Side-chain replacements in a minibinder against a Knr4/Smi1-like protein

The target is a Knr4/Smi1-like domain-containing protein from Actinomycetes, possibly a single domain of it: MSRSYLMLPRALTRLFHIAPVPGEPRRKEWGEVERCLGVGLPADYKELIHLYGGSNWDDYVYVLEPGCLNENYDLVEWAERQAEDLEDLWEFEKKPAELEAEGSRVIPWATTDNGECLYWLVRPGVEPDRWTVMVNEARGDRWEHFSVSCTDFLASALDGELQSDILSSLFPRAPHEFRQLTAV

The starting design is a 64-residue minibinder: RVAAIFNKFAGLKLNPKVFRDIIKLYLIEIKRMRAEGASDEEIEAFKKEFDETYDRVFAEFEAQ

The site has a helical part, from target Glu77 to Phe92, where acidic residues mix with Trp78, Arg81 and Leu89. It also includes the target loops carrying Asp113, Asn114 and Arg139. The binder's second helix lies along the helical part and reaches the loops, while its third helix mainly meets the loops. All structures and effects on binding here are computed, not measured, and may be mistaken. Each variant is made from the running best, initially the starting design, and compared with it.

1. R20M and K47E are made together. Binder Arg20, in helix 2, forms a salt bridge with target Glu77 and lies against Trp78 and Arg81. Binder Lys47, in helix 3, touches target Phe92 and pairs with Glu93. Predicted binding is greatly reduced. The variant cannot be placed reliably, so its contacts are unknown. Both replacements remove a positive partner of an acidic target residue, but their effects cannot be separated.

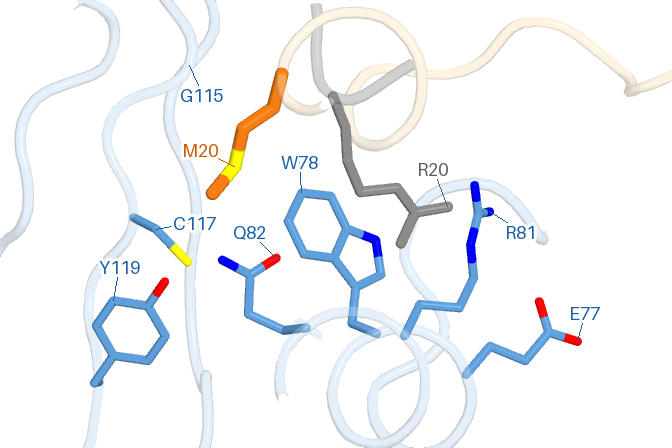
R20M near target Glu77, Trp78 and Arg81, with the old side chain gray, the new one orange and target residues blue. Each close-up shows one of several predicted models, with close polar atoms joined by dashes; some don't hold up in repeat predictions, and the text doesn't count them.

2. K47H replaces only the binder lysine that meets target Phe92 and Glu93. The variant is predicted to bind worse, and its position on the target is uncertain. Histidine is shorter and mostly neutral, so it probably cannot maintain the salt bridge.

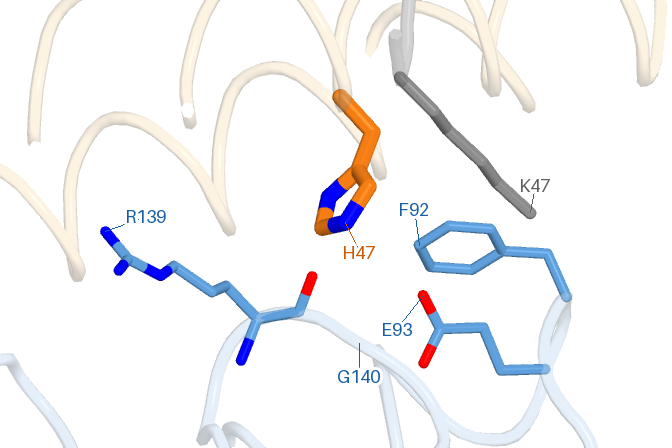
K47H near target Phe92, Glu93 and Arg139.

3. R20G removes the binder side chain that spans target Glu77, Trp78 and Arg81. Predicted affinity decreases sharply, and no dependable model of the complex emerges. Glycine has no side chain to pack and tends to loosen helices, either of which could contribute.

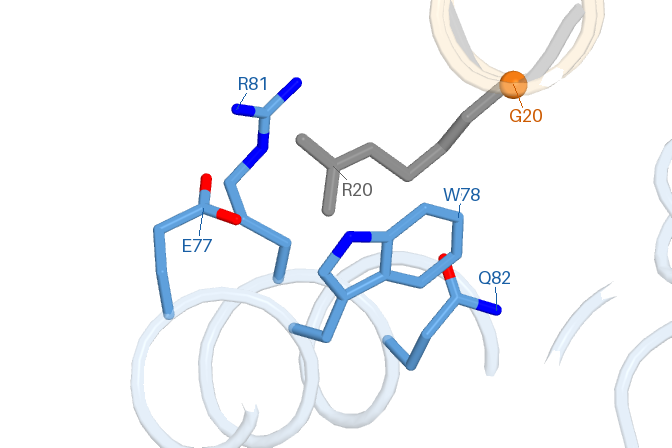
R20G, with the variant laid onto the earlier design's pose, near target Glu77, Trp78 and Arg81.

4. R20I and D21W alter neighbors in helix 2, where binder Arg20 pairs with target Glu77 and binder Asp21 with target Arg81. Together they are predicted to diminish binding severely. The new contacts are again unresolved. Exchanging salt bridges for bulky hydrophobic groups may suit this charged patch poorly, though neither replacement can be blamed alone.

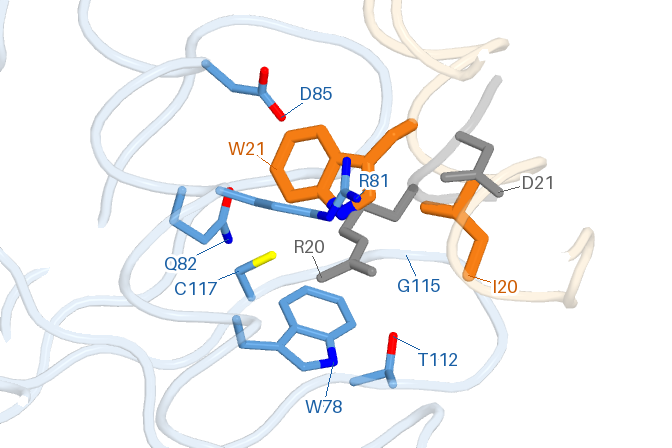
R20I and D21W near target Trp78, Arg81 and Asp85.

5. I30L changes the shape of a helix 2 side chain that rests on target Phe92. Predicted binding is greatly improved, and this variant becomes the running best. Binder Leu30 keeps that contact, while binder Arg34 and Lys47 gain hydrogen bonds to the backbone of target Glu91 and Phe92, respectively. Binder Tyr26 loses touch with target Arg139. Leucine branches farther from the backbone and favors helices more than isoleucine does, which may let this end of the binder settle around the ring.

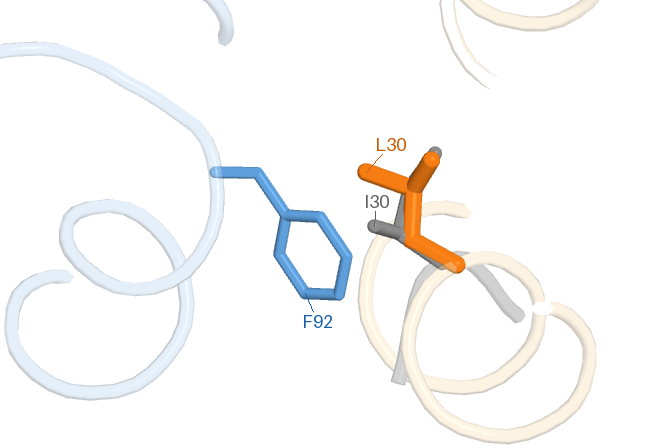
I30L beside target Phe92.

6. K24R is combined with F61K. In the running best, binder Lys24 in helix 2 touches target Arg81 and pairs with Asp85 and Asp88, while binder Phe61 in helix 3 lies against target Asp113. Predicted affinity increases, and both replacements are carried forward. Binder Arg24 bridges target Glu84 and Asp85, despite the like charge of Arg81 nearby. Binder Lys61 forms a salt bridge with target Asp113 and a hydrogen bond to its backbone, while binder Phe58 loses contact with that aspartate. Better charge pairing is a plausible cause, but either replacement could be responsible.

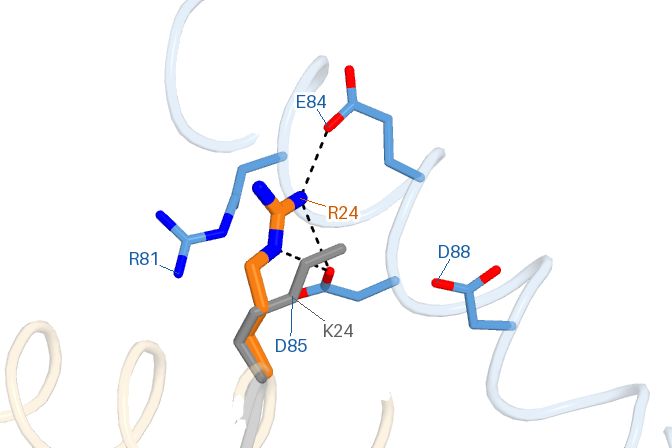
K24R among target Arg81, Glu84, Asp85 and Asp88.

7. K17V replaces a lysine early in helix 2 that touches target Asn72. Predicted binding is essentially unchanged, so the lysine stays. Valine reaches the same asparagine, suggesting that this contact needs neither length nor charge.

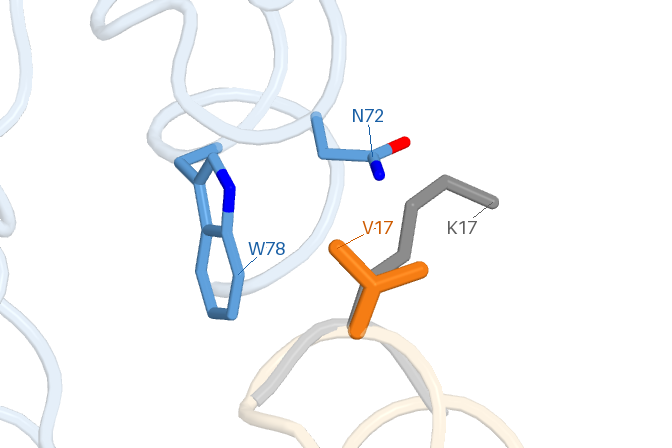
K17V near target Asn72 and Trp78.

8. F58V shrinks a helix 3 residue that sits against target Asn114. It is predicted to boost binding and joins the running best. Binder Val58 keeps the contact. Binder Phe19 now reaches target Gly115, and binder Lys61 adds packing against target Asp113 and a hydrogen bond to Asn114, although binder Lys47 no longer packs against target Phe92. Removing the ring probably lets neighboring side chains fit the loop more closely.

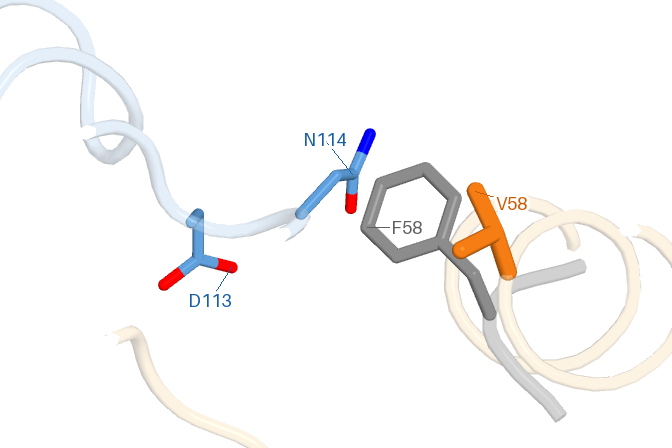
F58V beside target Asp113 and Asn114.

9. R20A trims to a methyl group the binder arginine that meets target Glu77, Trp78 and Arg81. Predicted affinity stays about level, and Arg20 is retained. Binder Ala20 loses the salt bridge but still touches target Trp78 and Arg81, and its backbone forms a hydrogen bond with the latter. Binder Lys17 also comes close to that positive arginine. The salt bridge thus looks dispensable here. The contrast with glycine may reflect alanine's preference for helices, or support from the replacements adopted since.

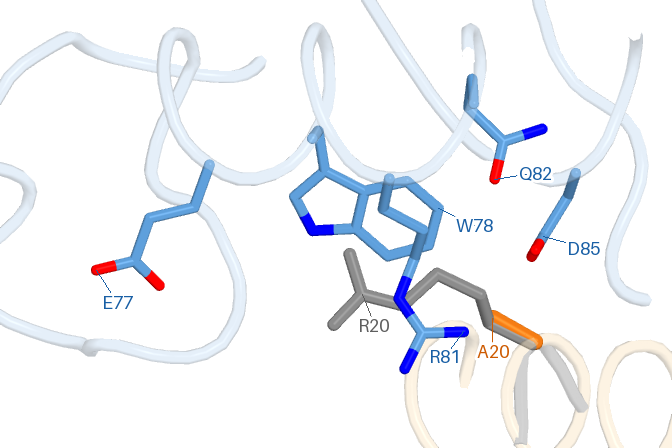
R20A near target Glu77, Trp78 and Arg81.

10. R20E reverses the binder charge facing target Glu77, and F50A removes a helix 3 ring that lies on target Arg139. This variant is predicted to bind worse. Binder Glu20 pairs with target Arg81 but sits near the negative Asp85. Binder Ala50 makes no lasting contact, and binder Pro16 and Ile23 part from target Thr112 and Ala138, respectively. Charge repulsion, lost packing or both could account for the decline.

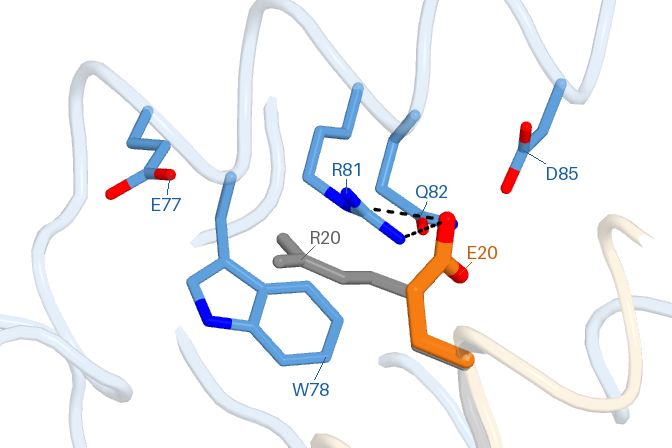
R20E near target Glu77, Arg81 and Asp85.

11. K31R replaces a helix 2 lysine that pairs with target Asp88 and touches Phe92. There is little change in predicted binding, and the running best stands. Arginine keeps these contacts and adds a salt bridge to target Glu91. An extra surface ion pair may bring little because water competes for both charges.

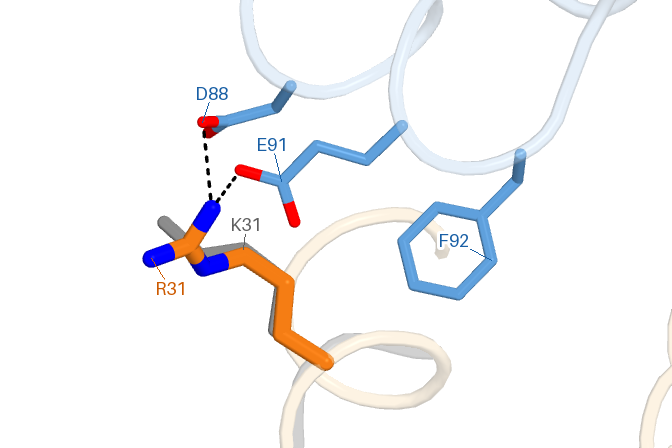
K31R near target Asp88, Glu91 and Phe92.

12. E49A and V58I both lie in helix 3. Binder Glu49 has no persistent partner on the target, while binder Val58 touches target Asn114. Predicted binding is about the same, and neither is kept. Binder Ala49 stays out of the interface, Ile58 preserves the asparagine contact, and Lys47 gains packing against target Glu93. Unless the two effects cancel, position 58 seems to have room for one more carbon.

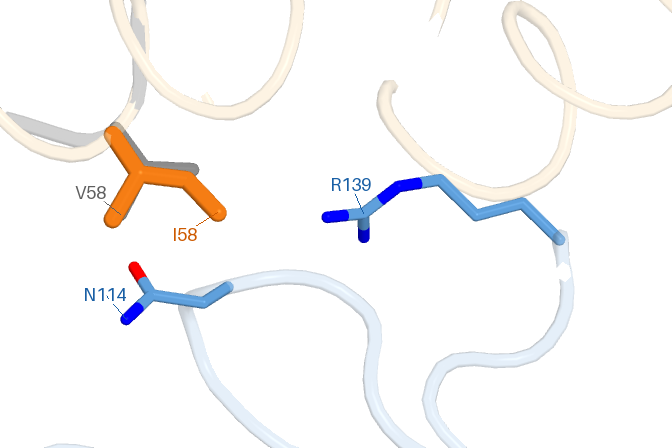
V58I near target Asn114 and Arg139.

13. D51E lengthens a helix 3 acid that pairs with target Arg139 and lies near the negative Glu137. Predicted affinity hardly moves, so the aspartate remains. Binder Glu51 loses the salt bridge but stays near target Glu137. Binder Arg24 gains packing against target Asp85, while binder Pro16 loses target Thr112. The contacts do not clearly explain why the lost bridge costs so little.

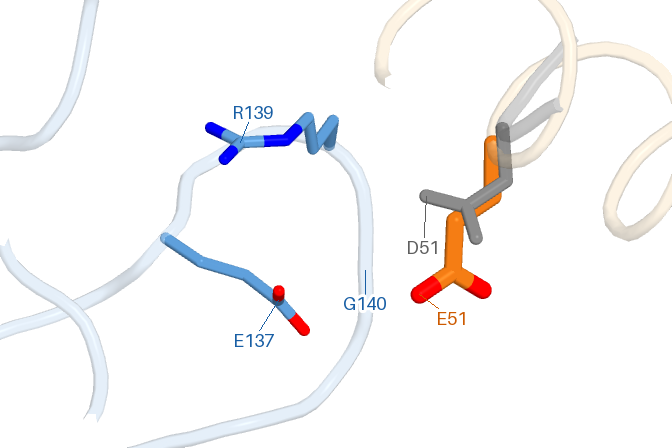
D51E near target Glu137 and Arg139.

14. Y54W enlarges a helix 3 ring that rests on target Arg139 and forms a hydrogen bond with the backbone of Asn114. The variant is predicted to bind about equally well and is not adopted. Tryptophan keeps the arginine contact without the hydrogen bond, and binder Pro16 again loses target Thr112. Aromatic packing may matter more here than the hydroxyl group.

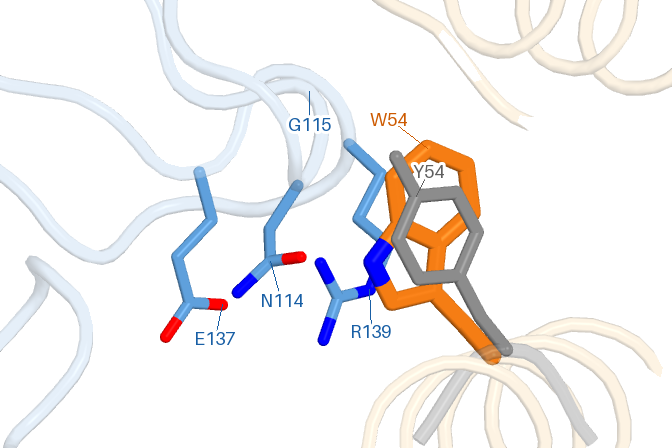
Y54W near target Asn114 and Arg139.

15. K61R replaces the helix 3 lysine that engages target Asp113 and Asn114. Predicted binding is effectively unchanged, and the lysine stays. Arginine reproduces the salt bridge, packing and hydrogen bonds, so either long, positive side chain appears to serve.

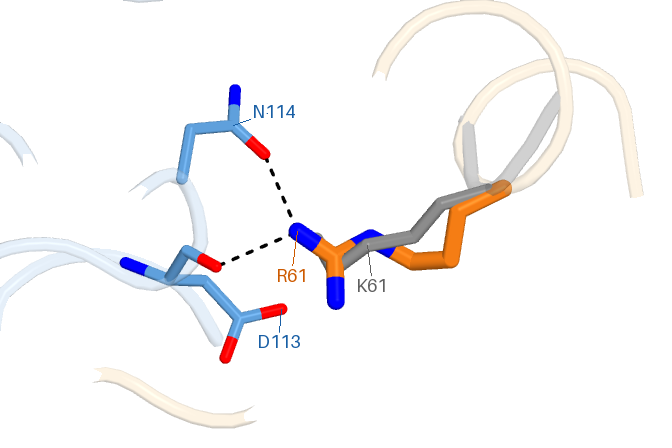
K61R beside target Asp113 and Asn114.

The best design overall is variant 8, which carries K24R, I30L, F58V and F61K. It has a confidently modelled interface and is predicted to bind far better than the start.

Its sequence is: RVAAIFNKFAGLKLNPKVFRDIIRLYLIELKRMRAEGASDEEIEAFKKEFDETYDRVVAEKEAQ

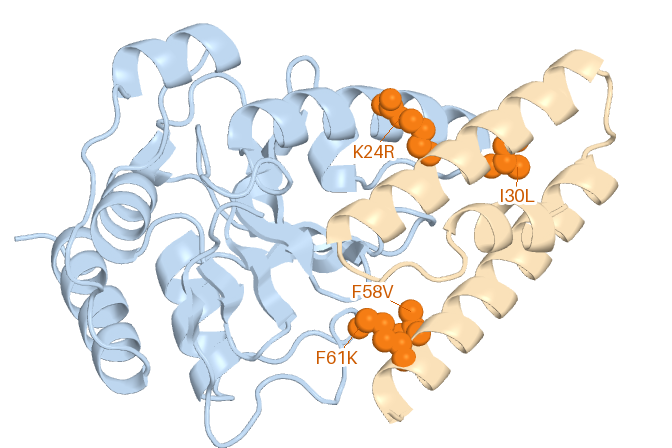
The whole final complex, with the target pale blue, the binder pale orange and side chains that differ from the start as orange spheres.

Along the target's helical part, the predictions favor hydrophobic packing bordered by positive charge. The clearest preference is leucine over isoleucine at binder position 30, against target Phe92, with binder Leu27 packing nearby on target Leu89. Basic residues at binder positions 24, 31 and 47 meet the target acids from Glu84 to Glu93. Binder position 20 covers target Trp78 and Arg81, and accepts arginine or alanine in the best design.

At the target loops, the predictions favor a modest aliphatic residue over phenylalanine at binder position 58, and lysine or arginine at 61, facing target Asp113. Binder Pro16 and Phe19 also lie on that loop, though neither is varied. Binder rings at 50 and 54 and acids at 51 and 55 surround target Arg139.

The predictions argue against glycine at binder position 20 and histidine at 47. They also disfavor R20M with K47E, R20I with D21W, and R20E with F50A, although these are assessed only as pairs.